A glutamate on a helix sits at the heart of our site, among leucines and isoleucines. It belongs to the target, an extradiol ring-cleavage dioxygenase LigAB LigA subunit domain-containing protein from Pseudomonadota. Our binder is a nanobody.

Target: MAVGAKRYQELVYLCDSAMREHYIARARAAEDPTDASISELSAAEIALIDCQDYDLFQKRLMQWGLSENELSVLRLQAIESGGGSLEEVVRFHEIRD

Starting binder: QVQLVESGGGLVQAGGSLRLSCAASGFTSRIYVMAWYRQAPGKEREWVAAIFSISGDIKYADSVKGRFTISRDNAKNTVYLQMNSLKPEDTAVYYCYVNTGTEYWGQGTQVTVSA

A model of the two together, with the target as the first chain:
Amino acid sequence: MAVGAKRYQELVYLCDSAMREHYIARARAAEDPTDASISELSAAEIALIDCQDYDLFQKRLMQWGLSENELSVLRLQAIESGGGSLEEVVRFHEIRD
Amino acid sequence: QVQLVESGGGLVQAGGSLRLSCAASGFTSRIYVMAWYRQAPGKEREWVAAIFSISGDIKYADSVKGRFTISRDNAKNTVYLQMNSLKPEDTAVYYCYVNTGTEYWGQGTQVTVSA
């Protein structure tokens, strides 16, 4: 279980980083769709695989009995220690359909 | 084995239309990016259009925007390029591109637009 919490926090960090980079790449490609900006967006799209891993692992932890409150604490700790931005996390939730 | 099979190329007069297809088979990983590139004689290969599966974004190069439409059939793992109002400068070999984390390229299909 301690290894599970550490892995969860790592995935939170990786997904947050991927979402931030993806948001930037989308904005650049929307403004100026060139070979370079599209290549950048392609790489950012692939990086979002980490967010799928994060989602699956979160579901497994809930099945193992962790509460939403416990997961929320772990997410905040991962964002703070990983250098992530609370602003980017809020923006991710606003964009996602 | 992974295969990208392109079809629909040919000779067409300016102002005409063509529809390219690229059937992707043998993939064991999810396809995240599907795109079309083209290469005219003596020029570097250039991007034309792309679909991004996670974000749902669809993007076009400025030179084809409003004339070309990329679409996909997820059930068939097939991407299409509907090309309308074709111009002689659209003459090129068109390549299907797929990215699963690994890049794959088709063999290309020739499109020739006569004046």

All structures and binding effects here are computed predictions, not experimental findings. Numbering is sequential along each chain and follows no antibody scheme.

That glutamate is Glu45, which the binder meets with its CDR2 loop. Each mutant is made from, and compared with, the parent: the best design so far.

## S55N, K59Q, T100A

Binder Ser55 hydrogen-bonds to target Glu45 and touches Arg26, Lys59 lies against target Ala29 and Ile38, and Thr100 grazes target Ile46. Could you tell me whether S55N, K59Q and T100A improve predicted affinity?

Prediction: No, affinity drops sharply. No reliable pose emerges. Disturbed bonding to Glu45 is plausible, but we cannot single out one mutation.

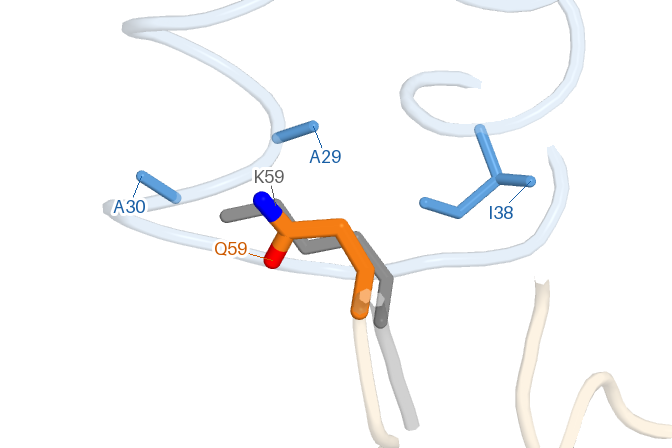
K59Q near target Ala29, Ala30 and Ile38, with the old side chain gray, the new orange and target residues blue. Throughout, dashed lines are the polar contacts of just the one model drawn; only those that persist from model to model count as bonds in the text.

## R30D, I54R, S55P

Binder Arg30 brushes target Gln52. Binder Ile54 rests against target Glu45 and Leu48 and, like Ser55, bonds to Glu45 through its backbone. Do R30D, I54R and S55P hurt modelled binding?

Prediction: Yes, badly. The binder's placement becomes uncertain. Proline lacks an amide hydrogen, so a lost bond to Glu45 may contribute.

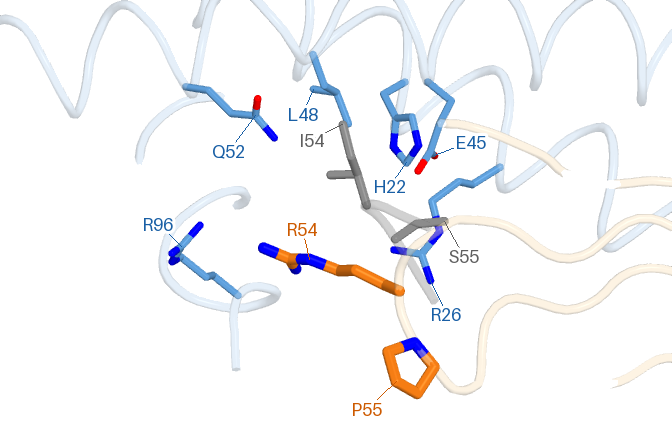
I54R and S55P overlaid on the parent's pose, near target Arg26, Glu45 and Leu48.

## I54L, D57E, T100S

Besides Ile54 and Thr100, consider binder Asp57, which forms a salt bridge with target Arg26. Are I54L, D57E and T100S together a predicted gain, loss or neutral?

Prediction: Neutral. Leu54 keeps the backbone bond and touches target Leu48 and Ile49, while Glu57 keeps the bridge. Ser100 has no lasting contact, and binder Phe52 leaves target Ile38. These conservative swaps apparently preserve the essential chemistry.

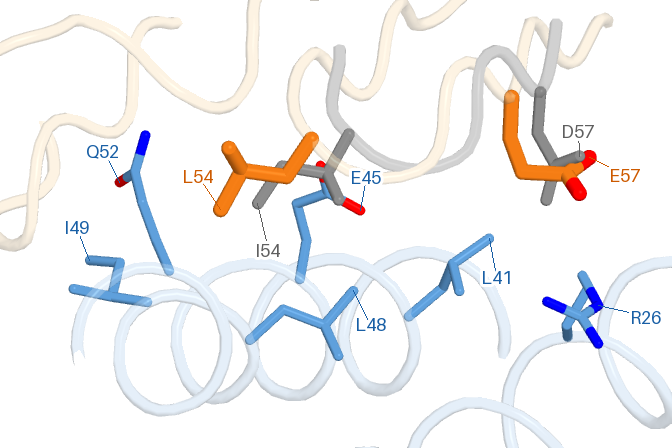
I54L and D57E near target Arg26, Glu45, Leu48 and Ile49.

## S53P, K59S, T100P

Binder Ser53 also bonds to Glu45 through its backbone, while Lys59 meets target Ala29 and Ile38, and Thr100 skims target Ile46. Would you expect S53P, K59S and T100P to improve affinity?

Prediction: No, affinity falls steeply. There is no dependable structure to inspect, though the prolines could distort their loops.

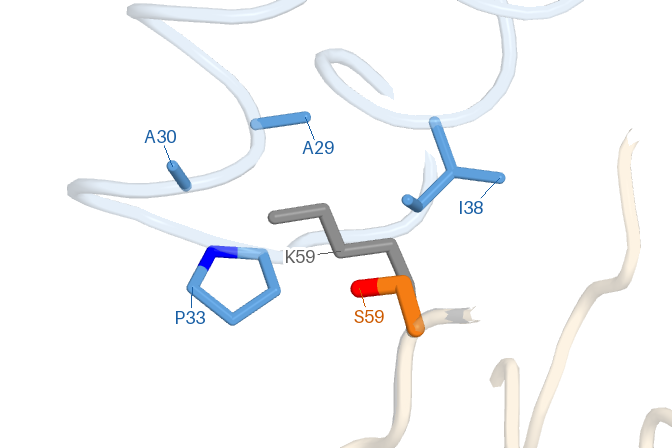
K59S near target Ala29, Pro33 and Ile38.

## N99F

In CDR3, binder Asn99 sits against target Ile46. Does N99F hurt computed binding?

Prediction: Yes, severely. No convincing pose remains. Although Ile46 is hydrophobic, there may be too little room beside it for a ring.

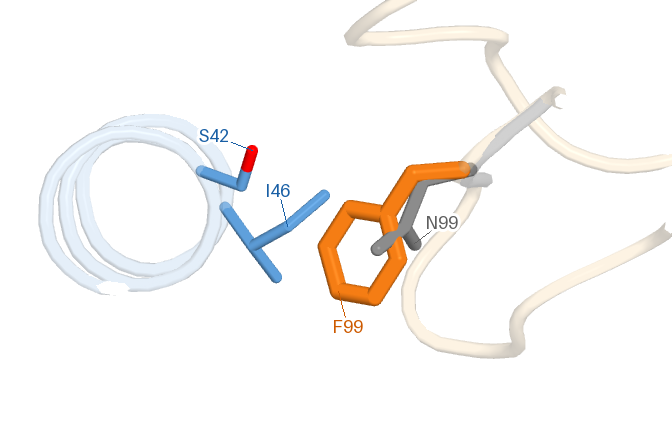
N99F overlaid on the parent's pose, near target Ser42 and Ile46.

## G101M

Binder Gly101 only just reaches target Ile46. How would you label G101M for predicted binding: gain, loss or neutral?

Prediction: A large loss. Met101 settles against Ile46, binder Ile54 adds target Ile49 and Gln52, and binder Phe52 loses target Ile38. These contacts do not explain the drop; perhaps the loop needs glycine's flexibility.

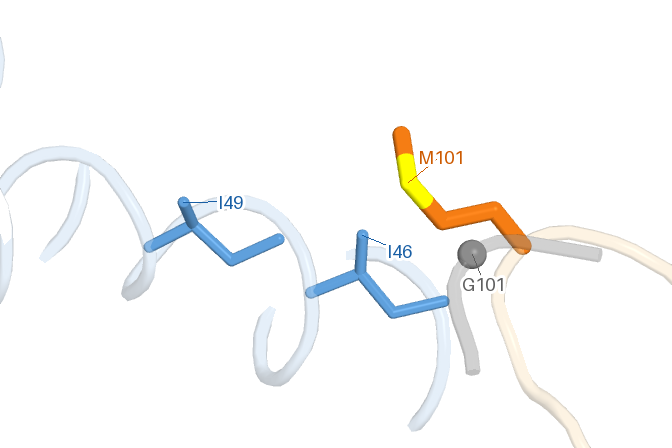
G101M near target Ile46 and Ile49.

## R30G, K59R, G101E

Binder Arg30 and Gly101 lightly touch target Gln52 and Ile46 respectively, and Lys59 contacts target Ala29 and Ile38. Can you say whether R30G, K59R and G101E improve modelled affinity?

Prediction: No, affinity drops greatly. The binder finds no clear position. Replacing Gly101 is again a suspect, though not isolated here.

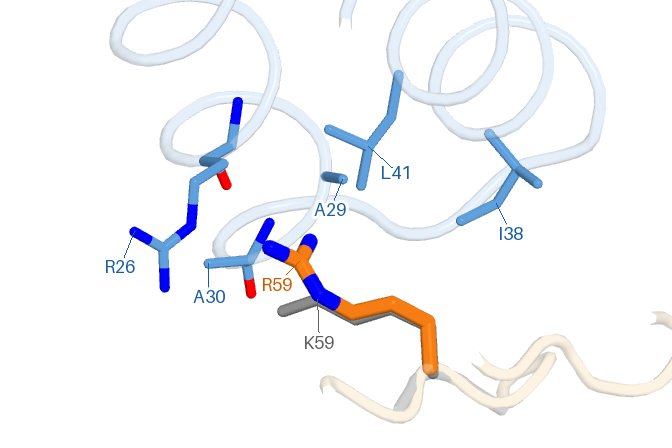
K59R overlaid on the parent's pose, near target Arg26, Ala29 and Ile38.

## R30T, F52M, S55P

Binder Phe52 lies across target Ile38, Leu41, Ser42 and Glu45. Arg30 is peripheral, whereas Ser55 bonds to the glutamate. Do R30T, F52M and S55P hurt predicted binding?

Prediction: Yes, heavily. New contacts cannot be trusted, but losing the ring or Ser55's hydrogen bonds could be responsible.

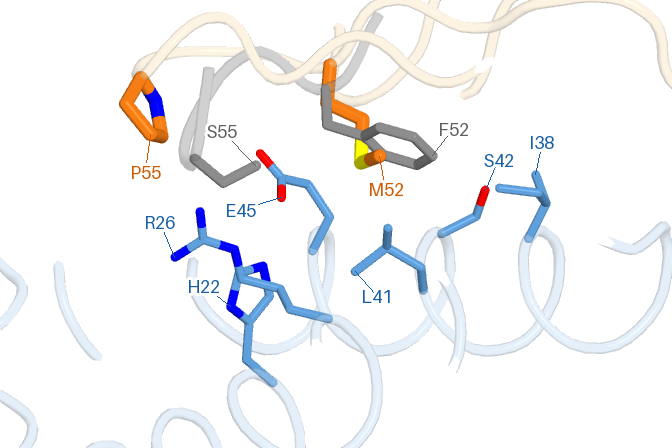
F52M and S55P overlaid on the parent's pose, near target Arg26, Leu41 and Glu45.

## D57E

Return to binder Asp57, paired with target Arg26. Is D57E alone a computed gain, loss or neutral?

Prediction: Neutral. Glu57 retains the salt bridge and also leans on Arg26, while binder Phe52 slips off target Ile38. Either length of acid seems to serve.

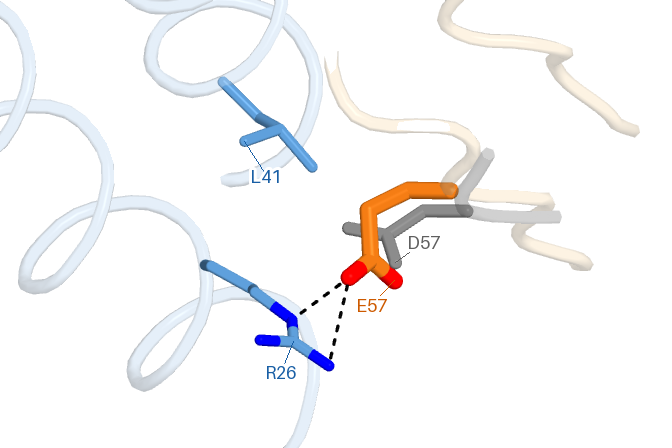
D57E near target Arg26 and Leu41.

## V33E, F52L, S55D

Binder Val33 touches target Ser42 and Glu45, as does Phe52, and Ser55 bonds to Glu45. Please tell me, do V33E, F52L and S55D improve predicted affinity?

Prediction: No, affinity plunges. The pose is unresolved. Placing new acids near Glu45 plausibly causes repulsion.

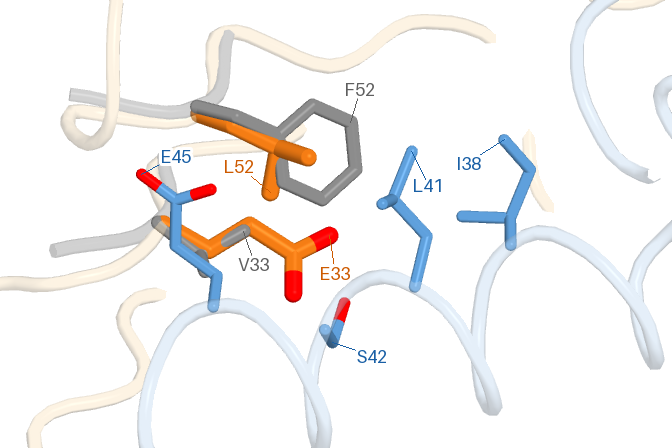
F52L and V33E overlaid on the parent's pose, near target Leu41, Ser42 and Glu45.

## N99D

Recall binder Asn99 against target Ile46. Does N99D hurt modelled binding?

Prediction: Yes, greatly. No reliable complex forms in the model. Aspartate is about asparagine's size, so the likely cost here is a charge beside a hydrophobic surface.

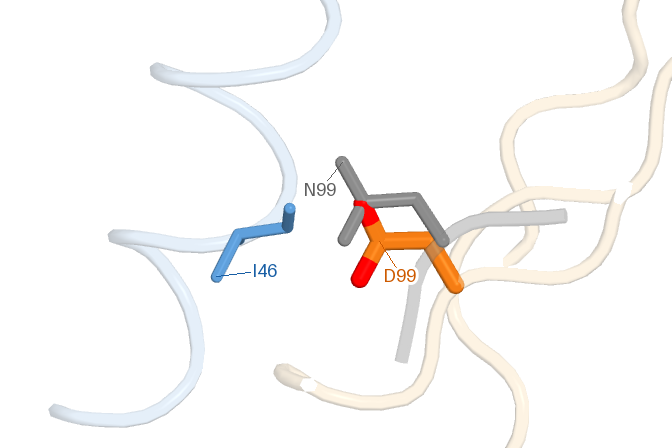
N99D near target Ile46.

## Y32I, F52L, D57G

Binder Tyr32 covers target Ile46 and Ile49, Phe52 spans the Leu41 patch, and Asp57 pairs with target Arg26. What is your forecast for Y32I, F52L and D57G: gain, loss or neutral?

Prediction: A large loss. Placement is uncertain. Removing both rings and the salt bridge probably strips away too much interface.

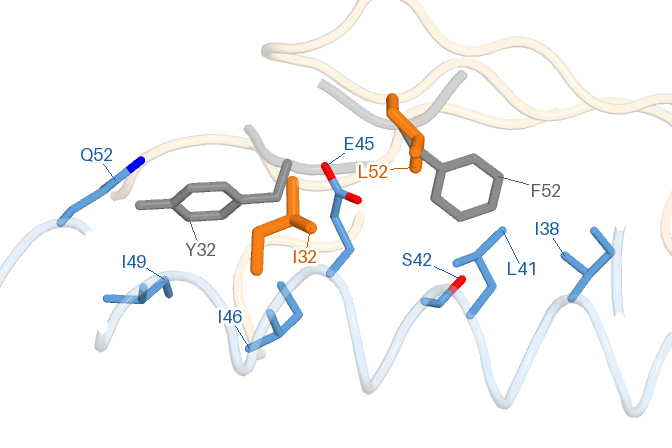
F52L and Y32I overlaid on the parent's pose, near target Leu41, Glu45, Ile46 and Ile49.

## R30F, F52S, N99G

Binder Arg30 grazes target Gln52, Phe52 covers the Leu41 patch, and Asn99 meets target Ile46. Would you say R30F, F52S and N99G improve computed affinity?

Prediction: No, affinity falls a long way. Without a trustworthy pose, we can only suspect that shrinking binder residues 52 and 99 leaves gaps.

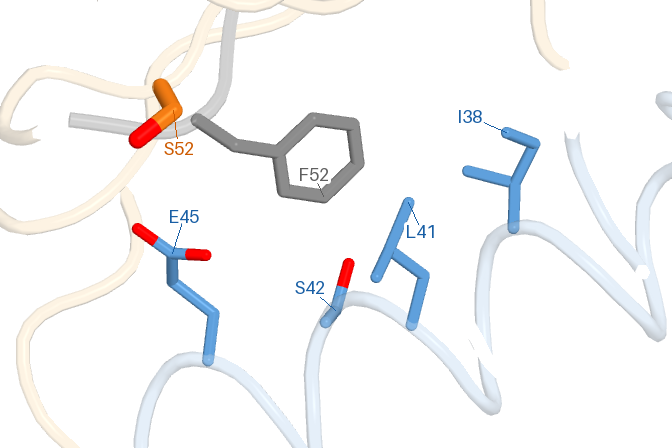
F52S overlaid on the parent's pose, near target Ile38, Leu41, Ser42 and Glu45.

## S53G

Binder Ser53 makes a backbone hydrogen bond to target Glu45. Does S53G hurt predicted binding?

Prediction: No, binding is essentially unchanged. Gly53 makes the same bond, suggesting the serine side chain is dispensable. The starting design remains the parent.

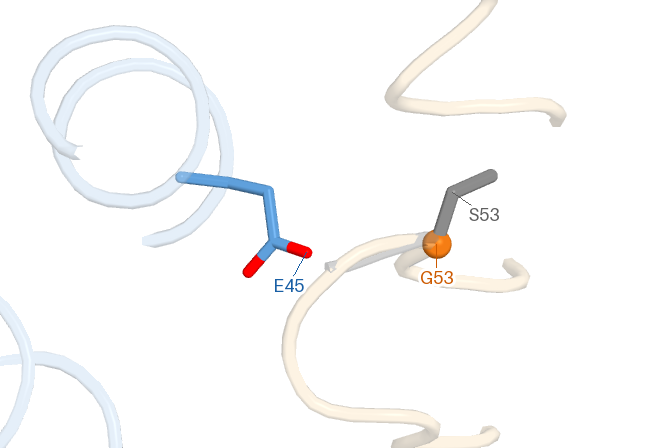
S53G near target Glu45.

## S53R

Stay with binder Ser53 and its bond to Glu45. Would you label S53R a modelled gain, loss or neutral?

Prediction: Gain, and this mutant becomes the parent. Arg53 keeps the backbone bond and binder Phe52 loses target Ile38, so contacts do not explain the improvement. Positive charge near Glu45 may help, although no salt bridge appears.

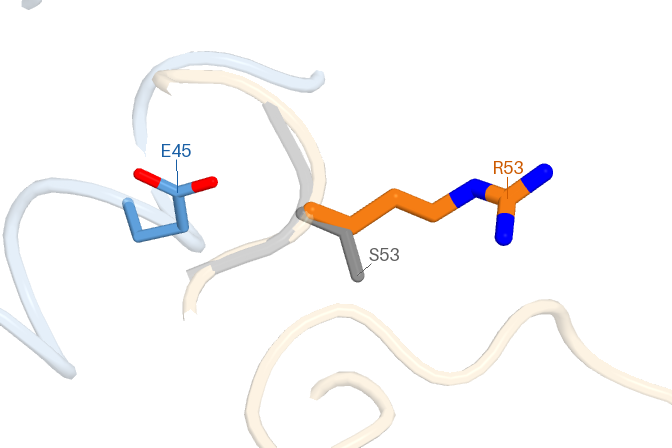
S53R near target Glu45.

## A50V, F52Y, N99S

In this parent, binder Ala50 scarcely reaches target Ile38, Phe52 rests on target Leu41, Ser42 and Glu45, and Asn99 meets target Ile46. Could you tell me whether A50V, F52Y and N99S improve predicted affinity?

Prediction: Yes, affinity improves, and all three are kept. Val50 now presses against Ile38. Tyr52 retains the ring's contacts and adds hydrogen bonds to the Ser42 side chain and the backbones of Ile38 and Ser42. Ser99 only brushes Ile46, while binder Ile54 gains target Gln52. Fuller packing and the new hydroxyl on the ring probably help, but no mutant separates their effects.

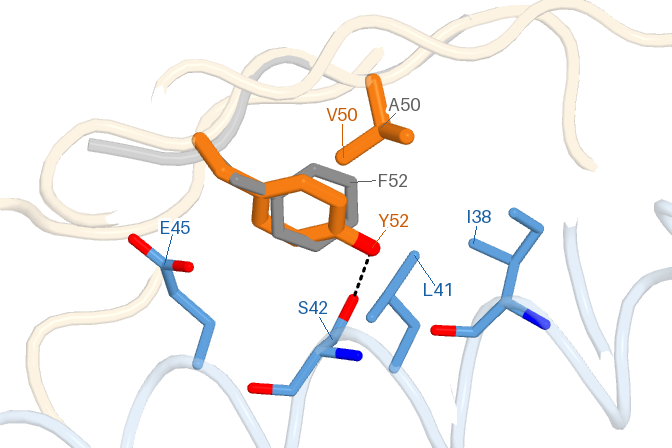
F52Y and A50V near target Ile38, Leu41, Ser42 and Glu45, with the old binder overlaid on the new pose.

## What the target wants

The best design carries A50V, F52Y, S53R and N99S. It is predicted to bind far better than the start, with moderate confidence in its interface.

Final binder: QVQLVESGGGLVQAGGSLRLSCAASGFTSRIYVMAWYRQAPGKEREWVAVIYRISGDIKYADSVKGRFTISRDNAKNTVYLQMNSLKPEDTAVYYCYVSTGTEYWGQGTQVTVSA

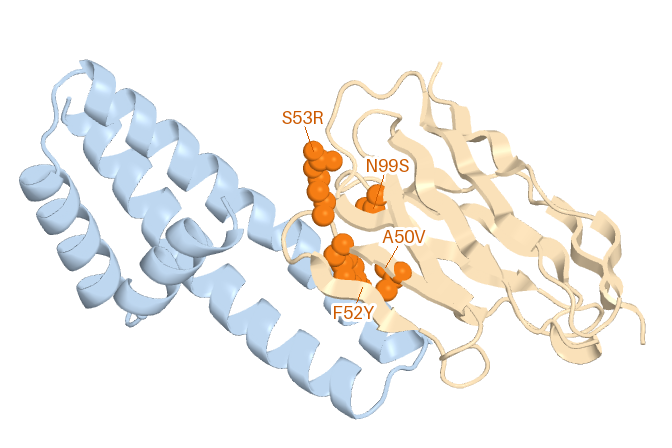
The final complex, with the target pale blue, the binder pale orange and mutated side chains as orange spheres.

The predictions favor a binder that holds target Glu45 with the backbone of residues 53 to 55 and the Ser55 hydroxyl, with arginine at 53 and either acid at 57 facing target Arg26. Around these they favor hydrophobic cover: Tyr32 and Val33 near target Ile46, isoleucine or leucine at 54 on target Leu48, and framework Trp47 on target Pro33 and Ile38. Binder Val50, a hydrogen-bonding Tyr52 and a small, neutral Ser99 are favored as a set.

They argue against phenylalanine or aspartate at binder position 99 and methionine at 101. Less certainly, since these changes come only in combinations, they also discourage prolines in CDR2, acids near target Glu45, replacing binder Lys59 and losing the ring at position 52.